The target is a DUF2188 domain-containing protein from unclassified Caudoviricetes, and the sequence shown may be a single domain of it.

Target sequence: MSKYRLETARPSGWIVEYDGDDPVEYAKAVVGAAVDGRTTRATCVGSRGDEAPGPRRERISEILHQFGGIPSNDADHLAGIIDGAGL

Starting minibinder: MARRRRASAAEELRILRRIIRVLREIARWLLRRARSRRQRREVRRSINYYLRFARRQLRRAAAGEPPVISPEIAILILIAAIPDLYRILRRRRQ

Folding the sequences together gives this model.
């Protein structure tokens, strides 16, 4: 079962923009829909990393390493830059 | 249950300025690791694509367009961009 599903509202109904386990591809889909001004609905099945308490930097680092193909030490550094942006 | 509140126009401008600052910091980091003039040129070209995107969104926000970029989306923009940028350093002509 996929971790991420993103749908957008179209005149024809809801269209699936992404259905899979890759958080980088999911992120691209979410950004694309947001920039296009589309109404979205998203479903996360299973893992709830973003809502669970815990170090966000480590979660971002794991995404960059596992799915971005970035060595773990570099992924840690880059995640620190992102997390430290002051959101 | 708390209702999700969208950022005001002022908050979106702040978020976009932070995205630009972070993209520049990441670019500096990548440029220090680049091994060739070609890699540096590609990193600059690619980062400028993302900077132009962020600046375009900044202009839309300043013109009063409805807010689109939230803190969550801002993090996703960076997660989407970084692997593409980093891949330039791994791309070695043999």
């Amino acid at each position: 079962m996929s971790k991420y599903r993103l749908e957008t509202a179209r005149p024809s109904g809801w269209i699936v923009e992404y259905d899979g386990d890759d958080p980088v591809e999911y992120a691209k889909a979410v950004v694309g829909a947001a920039v296009d001004g589309r109404t979205t609905r998203a479903t996360c099945v299973g893992s709830r990393g973003d809502e669970a308490p815990g170090p966000r930097r480590e979660r971002i680092s794991e995404i960059l390493h596992q799915f971005g193909g970035i060595p773990s030490n570099d992924a840690d550094h880059l995640a620190g830059i992102i997390d430290g942006a002051g959101l | 249950m708390a209702r999700r509140r969208r950022a005001s126009a002022a908050e979106e401008l702040r978020i976009l300025r932070r995205i630009i600052r972070v993209l520049r910091e990441i670019a500096r980091w990548l440029l220090r690791r680049a091994r060739s003039r070609r890699q540096r040129r590609e990193v600059r070209r690619s980062i400028n694509y993302y900077l132009r995107f962020a600046r375009r969104q900044l202009r839309r926000a300043a013109a009063g367009e409805p807010p689109v970029i939230s803190p969550e989306i801002a993090i996703l923009i960076l997660i989407a961009a970084i692997p593409d940028l980093y891949r330039i350093l791994r791309r070695r002509r043999q």

Every structure and binding outcome described here is a computed prediction rather than a measurement.

The first mutant, D84W, is a far poorer predicted binder than the starting design. Asp84, on the binder's third helix, forms a salt bridge with Lys28 on a target helix. Tryptophan removes the negative charge and puts a bulky ring in its place, and the complex can no longer be modelled with confidence. The lost charge pair, the added bulk or both may be responsible. The starting sequence remains the working design.

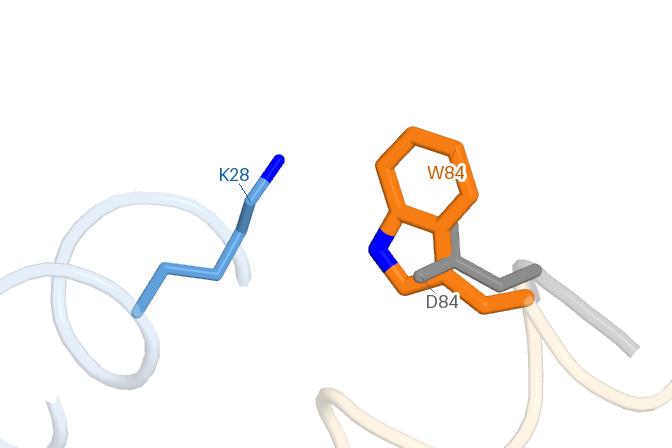
D84W beside target Lys28, with the old side chain in gray, the new one in orange and the target's residues in blue. Here and below, any dashes link polar atoms that lie close in one sampled model; the discussion ignores those that don't recur across predictions.

E25L/I82E brings a large predicted loss. In the working design, Glu25 on the binder's first helix rests against target Ile81, while binder Ile82 on the third helix meets target Leu64 and Ile82. The mutant has no reliable binding pose, so its contacts cannot be read. A carboxylate among hydrophobic side chains gives up water without gaining a partner, which makes I82E the likelier culprit, although the pair does not separate the two effects.

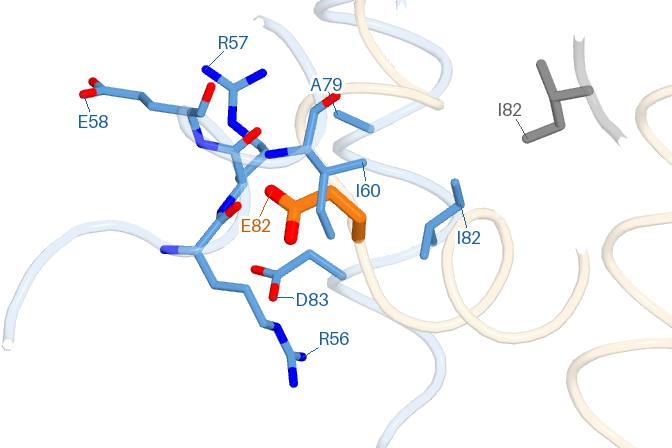
I82E, laid onto the working design's pose, with target Arg56, Arg57, Glu58, Ile60, Ala79, Ile82 and Asp83.

With V22F, the design becomes a much poorer predicted binder. Val22, on the binder's first helix, lies against target Ala85, and with phenylalanine there the prediction finds no dependable placement for the binder. Alanine is so short that its partner must come close to the target's helix, and a rigid ring probably needs more room than that allows.

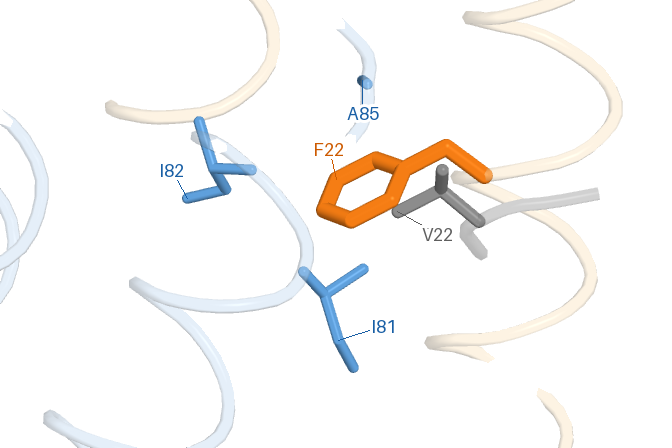
V22F with target Ile81, Ile82 and Ala85.

E25L/I26L gives a predicted loss. Binder Leu25 touches target Ile81 just as the glutamate did. Next door, binder Ile26 spans target Leu78 and Ile81, whereas Leu26 reaches only Ile81. Farther away, the salt bridge from binder Arg33 to target Asp74 disappears, as does the hydrogen bond from binder Arg90 to the backbone of target Gly69. Leucine branches farther from the backbone than isoleucine, so it may seat the helix differently, but neither mutation can be blamed alone.

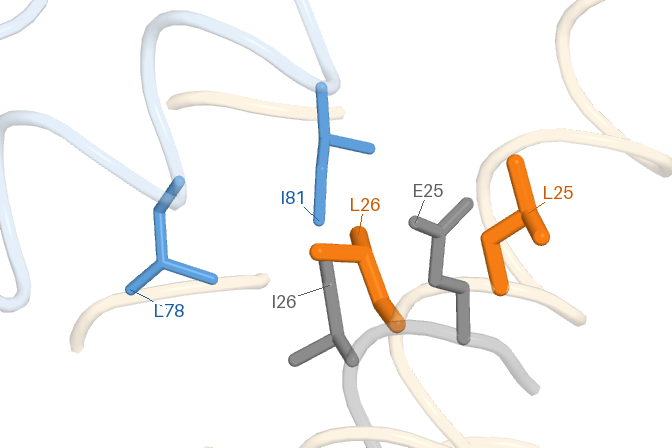
I26L and E25L with target Leu78 and Ile81.

Y86A is a far poorer predicted binder. Tyr86, on the binder's third helix, covers Ile70 and Pro71 in a target loop, lies against target Asp74 and also hydrogen bonds to it. Alanine retains only the contact with Ile70. The first helix is affected too, with binder Val22 leaving target Ala85 and binder Ile26 leaving target Ile81. A broad ring at position 86 appears to help hold the wider interface in place.

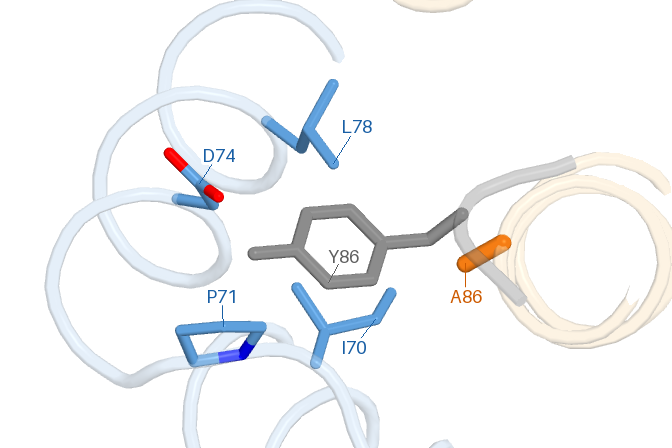
Y86A with target Ile70, Pro71, Asp74 and Leu78.

E25L/Y86W leaves predicted binding about the same. Binder Leu25 again meets target Ile81, and binder Trp86 covers target Ile70, Pro71 and Asp74, though without tyrosine's hydrogen bond. Elsewhere, binder Arg56 gains a hydrogen bond to the backbone of target Val35. Set beside the alanine result, this suggests that the ring's surface matters more than the hydroxyl. It also shows that Leu25 can be accommodated, at least alongside Trp86. The working design is unchanged.

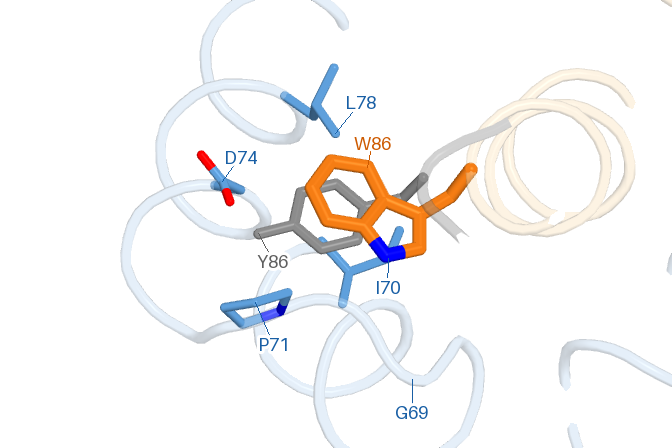
Y86W with target Gly69, Ile70, Pro71, Asp74 and Leu78.

For R18M/I79L, the prediction is neither a gain nor a loss. Arg18, on the binder's first helix, hydrogen bonds to the backbone of target Gly86, and methionine trades that bond for nonpolar contact with target Ala85 and Leu87. On the third helix, binder Ile79 touches target Val24 and Ile63, while Leu79 shifts to Ile63 and Leu64. Binder Val22 loses target Ala85, and binder Ile75 loses target Leu87. The new contacts may simply balance the old, and neither mutation is kept.

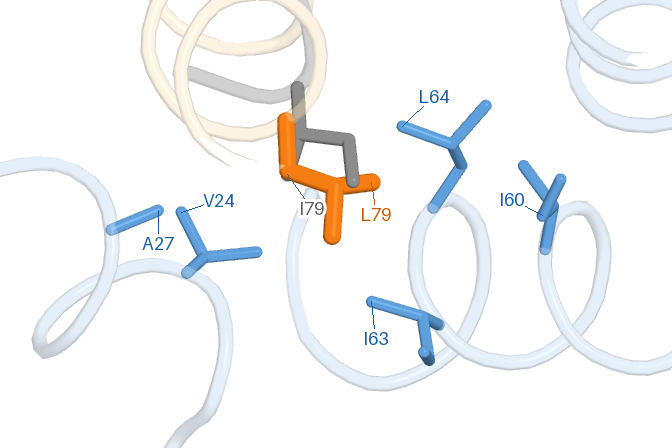
I79L with target Val24, Ala27, Ile60, Ile63 and Leu64.

R90V makes no clear difference to predicted binding. Arg90, near the end of the binder's third helix, donates a hydrogen bond to the backbone of target Gly69, while the short, nonpolar valine makes no lasting contact with the target. The bond therefore seems dispensable, perhaps because water can serve an exposed backbone group about as well as a flexible arginine does.

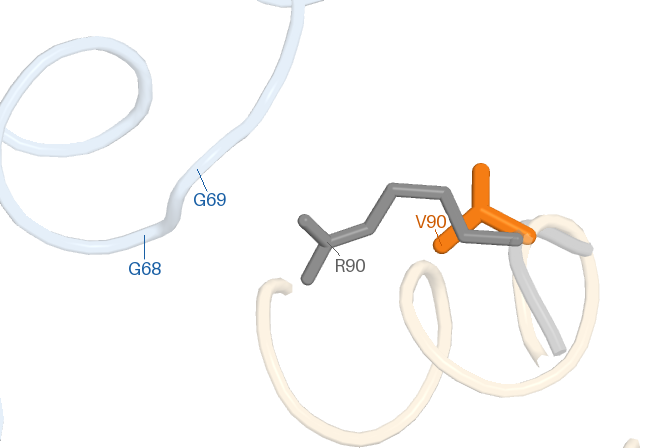
R90V with target Gly68 and Gly69.

V22Y produces a large predicted loss. Binder Tyr22 keeps valine's contact with target Ala85 and extends to target Ile81. Binder Arg18 gains a hydrogen bond to the backbone of target Ala85, while binder Arg90 loses its bond to target Gly69. These contacts do not explain so large a drop. However, phenylalanine and tyrosine both fare badly here, which suggests that an aromatic ring is too big for this position even when it touches more of the target.

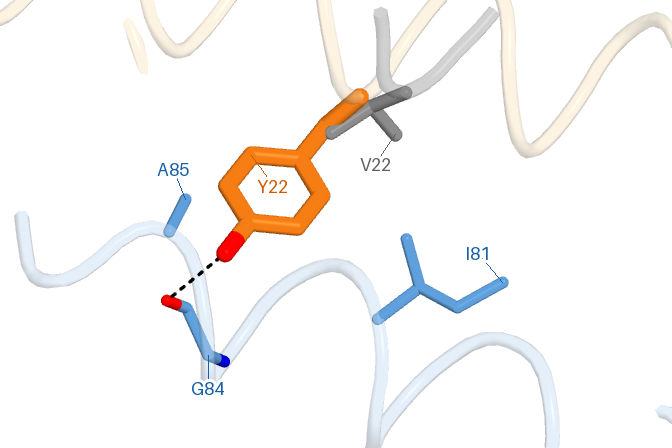
V22Y with target Ile81, Gly84 and Ala85.

W29Y/P83M is about as good a predicted binder as the working design. Trp29, on the binder's first helix, lies across target Asp74, His77 and Leu78 and hydrogen bonds to His77. Tyrosine covers the same residues but bonds to Asp74 instead. Binder Pro83, on the third helix, touches target Val24, Leu64 and Gly68, and the longer methionine exchanges Leu64 for Ile63 and Phe67.

Other contacts rearrange as well. Binder Val22 moves from target Ala85 to Ile82, binder Ile26 leaves target Ile81, and binder Arg56 takes over from binder Phe53 at target Val35, adding a backbone hydrogen bond. The interface seems able to absorb this pair without benefiting from it, and the pair is set aside.

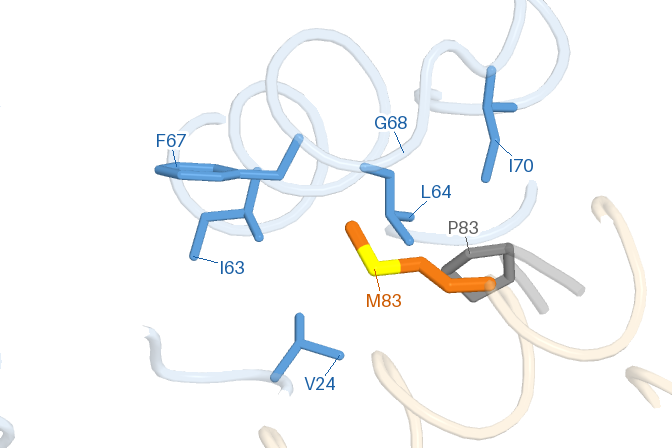
P83M with target Val24, Ile63, Leu64, Phe67, Gly68 and Ile70.

Predicted binding holds steady with E25Q. Glutamine at binder position 25 has nearly the shape of glutamate and rests against target Ile81 in the same way. Since removing the charge has little effect, the contact probably relies on the side chain's carbon stem, which fits with leucine also reaching Ile81.

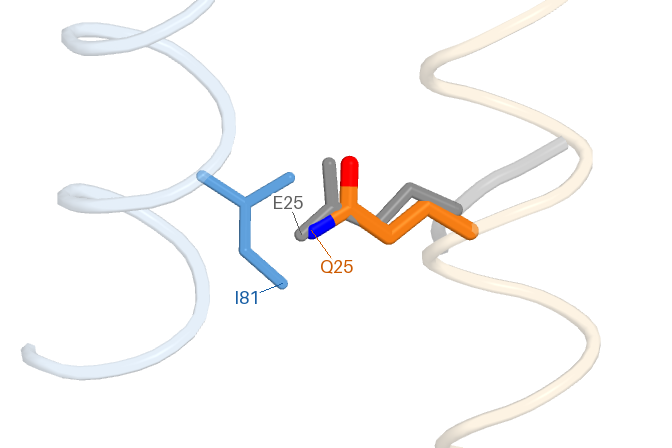
E25Q with target Ile81.

A80P leads to a large predicted loss. Ala80 sits within the binder's third helix, close against target Ala27 and Lys28, and the proline mutant yields no trustworthy pose. Proline lacks the backbone hydrogen that a helix uses for its internal bonding, and its ring crowds the preceding turn. It probably distorts the helix that supplies much of the interface.

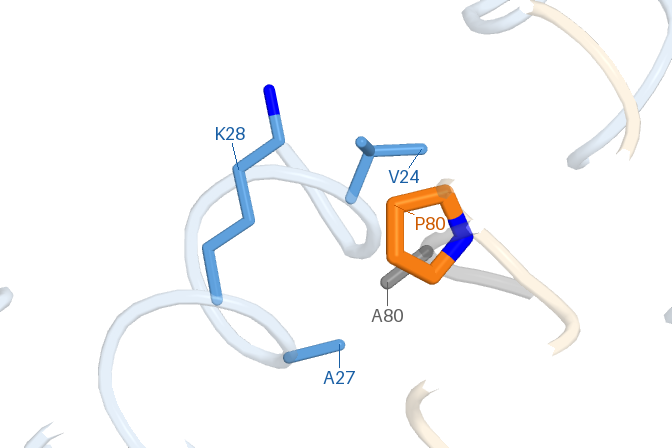
A80P with target Val24, Ala27 and Lys28.

R56E/Y86W is a better predicted binder. Position 56, on the binder's second helix, has no persistent target contact as either arginine or glutamate. Binder Trp86 again covers target Ile70, Pro71 and Asp74 without the tyrosine's hydrogen bond. Binder Ile19 gains target Leu87, and binder Val22 moves from target Ala85 to Ile82, while binder Ile75 loses target Arg56 and binder Ile77 loses target Val31.

The contacts offer no clear cause. Y86W was neutral when paired with E25L, so R56E may contribute indirectly, perhaps by easing repulsion within an arginine-rich binder. Alternatively, Leu25 may have masked a benefit from the tryptophan. Neither mutation is tested alone, and both are carried into the new working design.

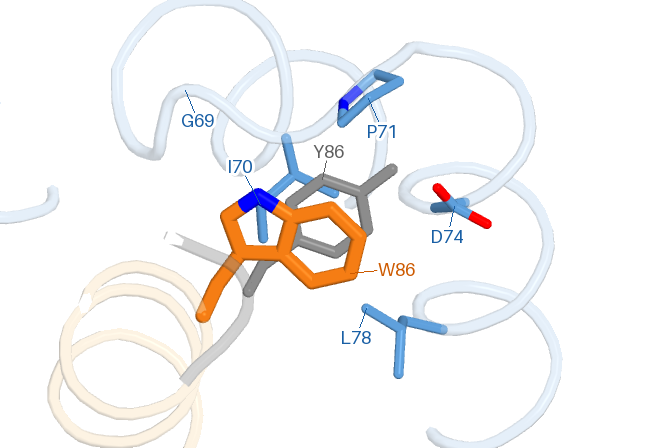
Y86W, from the R56E/Y86W mutant, with target Gly69, Ile70, Pro71, Asp74 and Leu78.

Adding P83V to that design gives a predicted gain. Binder Val83 keeps proline's contacts with target Val24 and Gly68 but gives up Leu64. The new contacts arise elsewhere: binder Tyr49 meets target Val31, binder Leu76 reaches Tyr4 on a target strand, and binder Ile75 returns to target Arg56. Meanwhile, binder Ile19 leaves target Leu87, and binder Ile26 leaves target Leu78 and Ile81.

Replacing a proline may let the third helix settle more favorably. Methionine also removed that proline without a gain, although in a different background and together with W29Y, so valine's compact shape may matter too. P83V joins the working design.

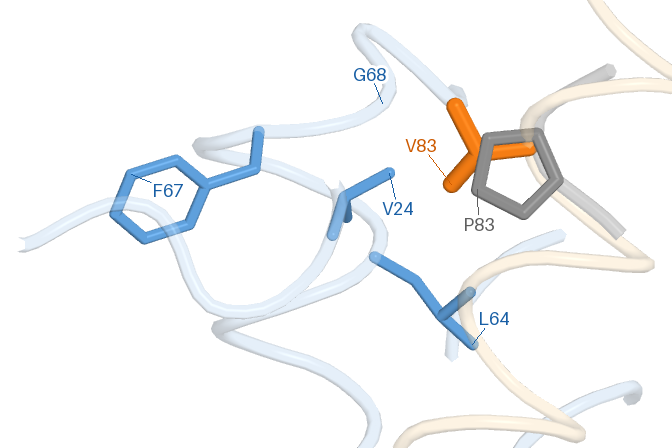
P83V with target Val24, Leu64, Phe67 and Gly68.

E72L has no appreciable effect on predicted binding. Glu72, near the start of the binder's third helix, touches Cys44 on a target strand, and leucine does the same. This contact evidently does not need a negative charge, nor does it gain from a more hydrophobic side chain, so the glutamate stays.

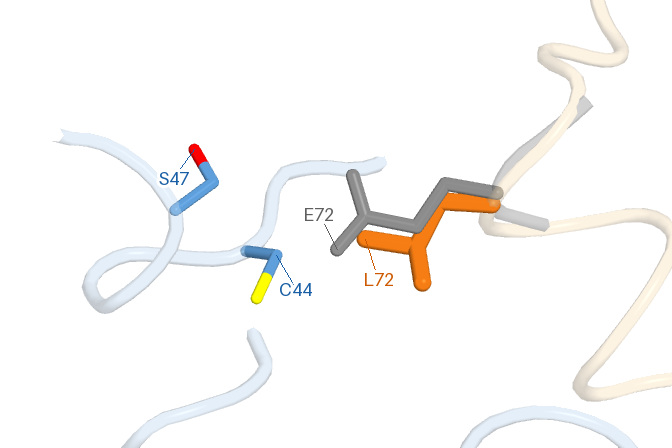
E72L with target Cys44 and Ser47.

With I19V, predicted binding is essentially unchanged. Ile19, on the binder's first helix, has no consistent target contact in the working design, and valine only grazes target Leu87. Trimming a carbon from a residue at the margin of the interface would be expected to matter little, and the mutation is not retained.

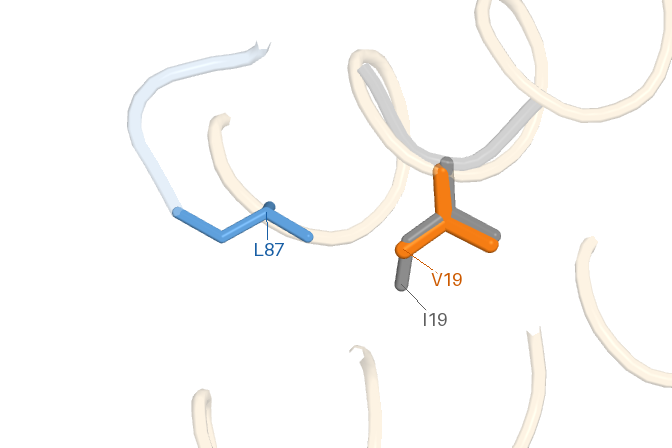
I19V with target Leu87.

W29R comes out level with the working design as a predicted binder. Binder Arg29 preserves tryptophan's hydrogen bond to target His77 and lies against target Ile81, but gives up the ring's packing with Asp74, His77 and Leu78. Binder Trp86 picks up target Leu78, and binder Val22 loses target Ile82. Arginine's long stem and hydrogen-bonding tip may stand in for part of the ring, with Trp86 making up some of the rest. Trp29 is kept.

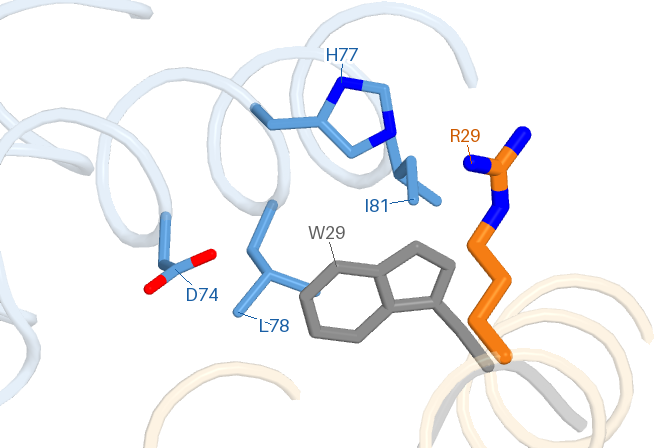
W29R with target Asp74, His77, Leu78 and Ile81.

I15M/E72D registers no real change in predicted binding. Ile15, on the binder's first helix, rests on target Leu87, which methionine only brushes. Shortening binder Glu72 to aspartate removes its regular contact with target Cys44. Both contacts fade at little apparent cost, suggesting that they are peripheral, and the working design stands.

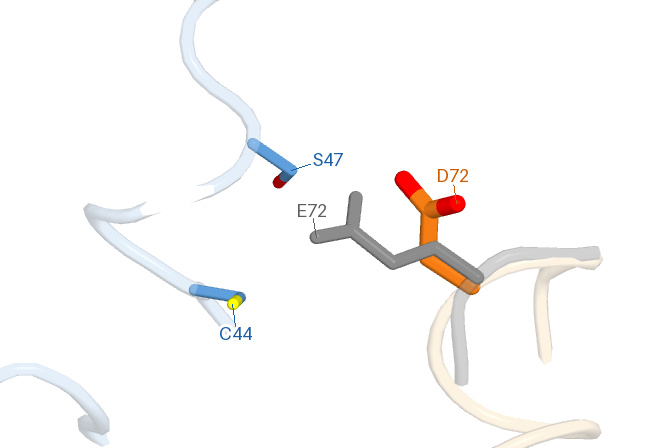
E72D with target Cys44 and Ser47.

The best design overall carries R56E/P83V/Y86W. It is a far better predicted binder than the starting design, and its interface is modelled with confidence.

Final sequence: MARRRRASAAEELRILRRIIRVLREIARWLLRRARSRRQRREVRRSINYYLRFAREQLRRAAAGEPPVISPEIAILILIAAIVDLWRILRRRRQ

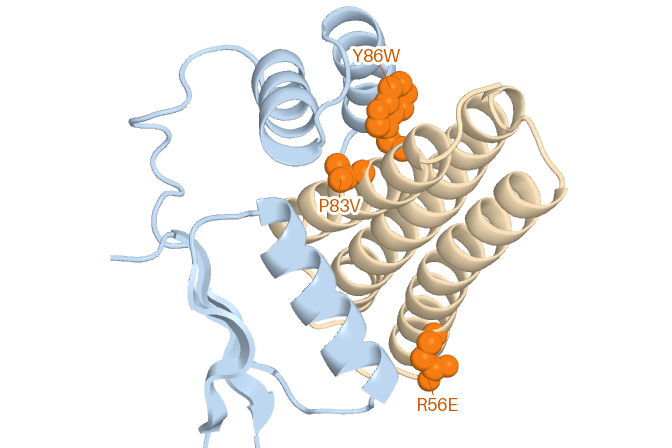
The whole final complex, with the target in pale blue, the binder in pale orange and the side chains that differ from the start as orange spheres.

Against this target, the predictions favor a largely hydrophobic face on the binder's third helix. Binder Ile75, Leu78, Ile79 and Ile82 together cover target Ile60, Ile63, Leu64, Leu78, Ile82 and Leu87, while binder Leu76 reaches target Tyr4, Pro23 and Tyr26. Along the same helix, the preferred binder residues are alanine over proline at 80, valine over proline at 83, aspartate at 84 to pair with target Lys28, and a large aromatic at 86 to cover target Ile70, Pro71 and Asp74. Tryptophan at 86 is favored in combination with Glu56.

On the binder's first helix, the predictions favor a compact valine at 22, and position 29 accepts long or aromatic side chains that can hydrogen bond to target His77 or Asp74. Binder Arg33 pairs with target Asp74, and binder Tyr49, Tyr50 and Phe53 cover the patch around target Val31 and Val35, though none of these is tested by mutation. Binder positions 15, 18, 19, 25, 72 and 90 appear more forgiving.

The changes that the predictions disfavor in the binder are an aromatic ring at 22, proline at 80, tryptophan in place of the acid at 84 and alanine in place of the ring at 86. A charge at 82 and leucine at 26 also look best avoided, although each is seen only together with E25L.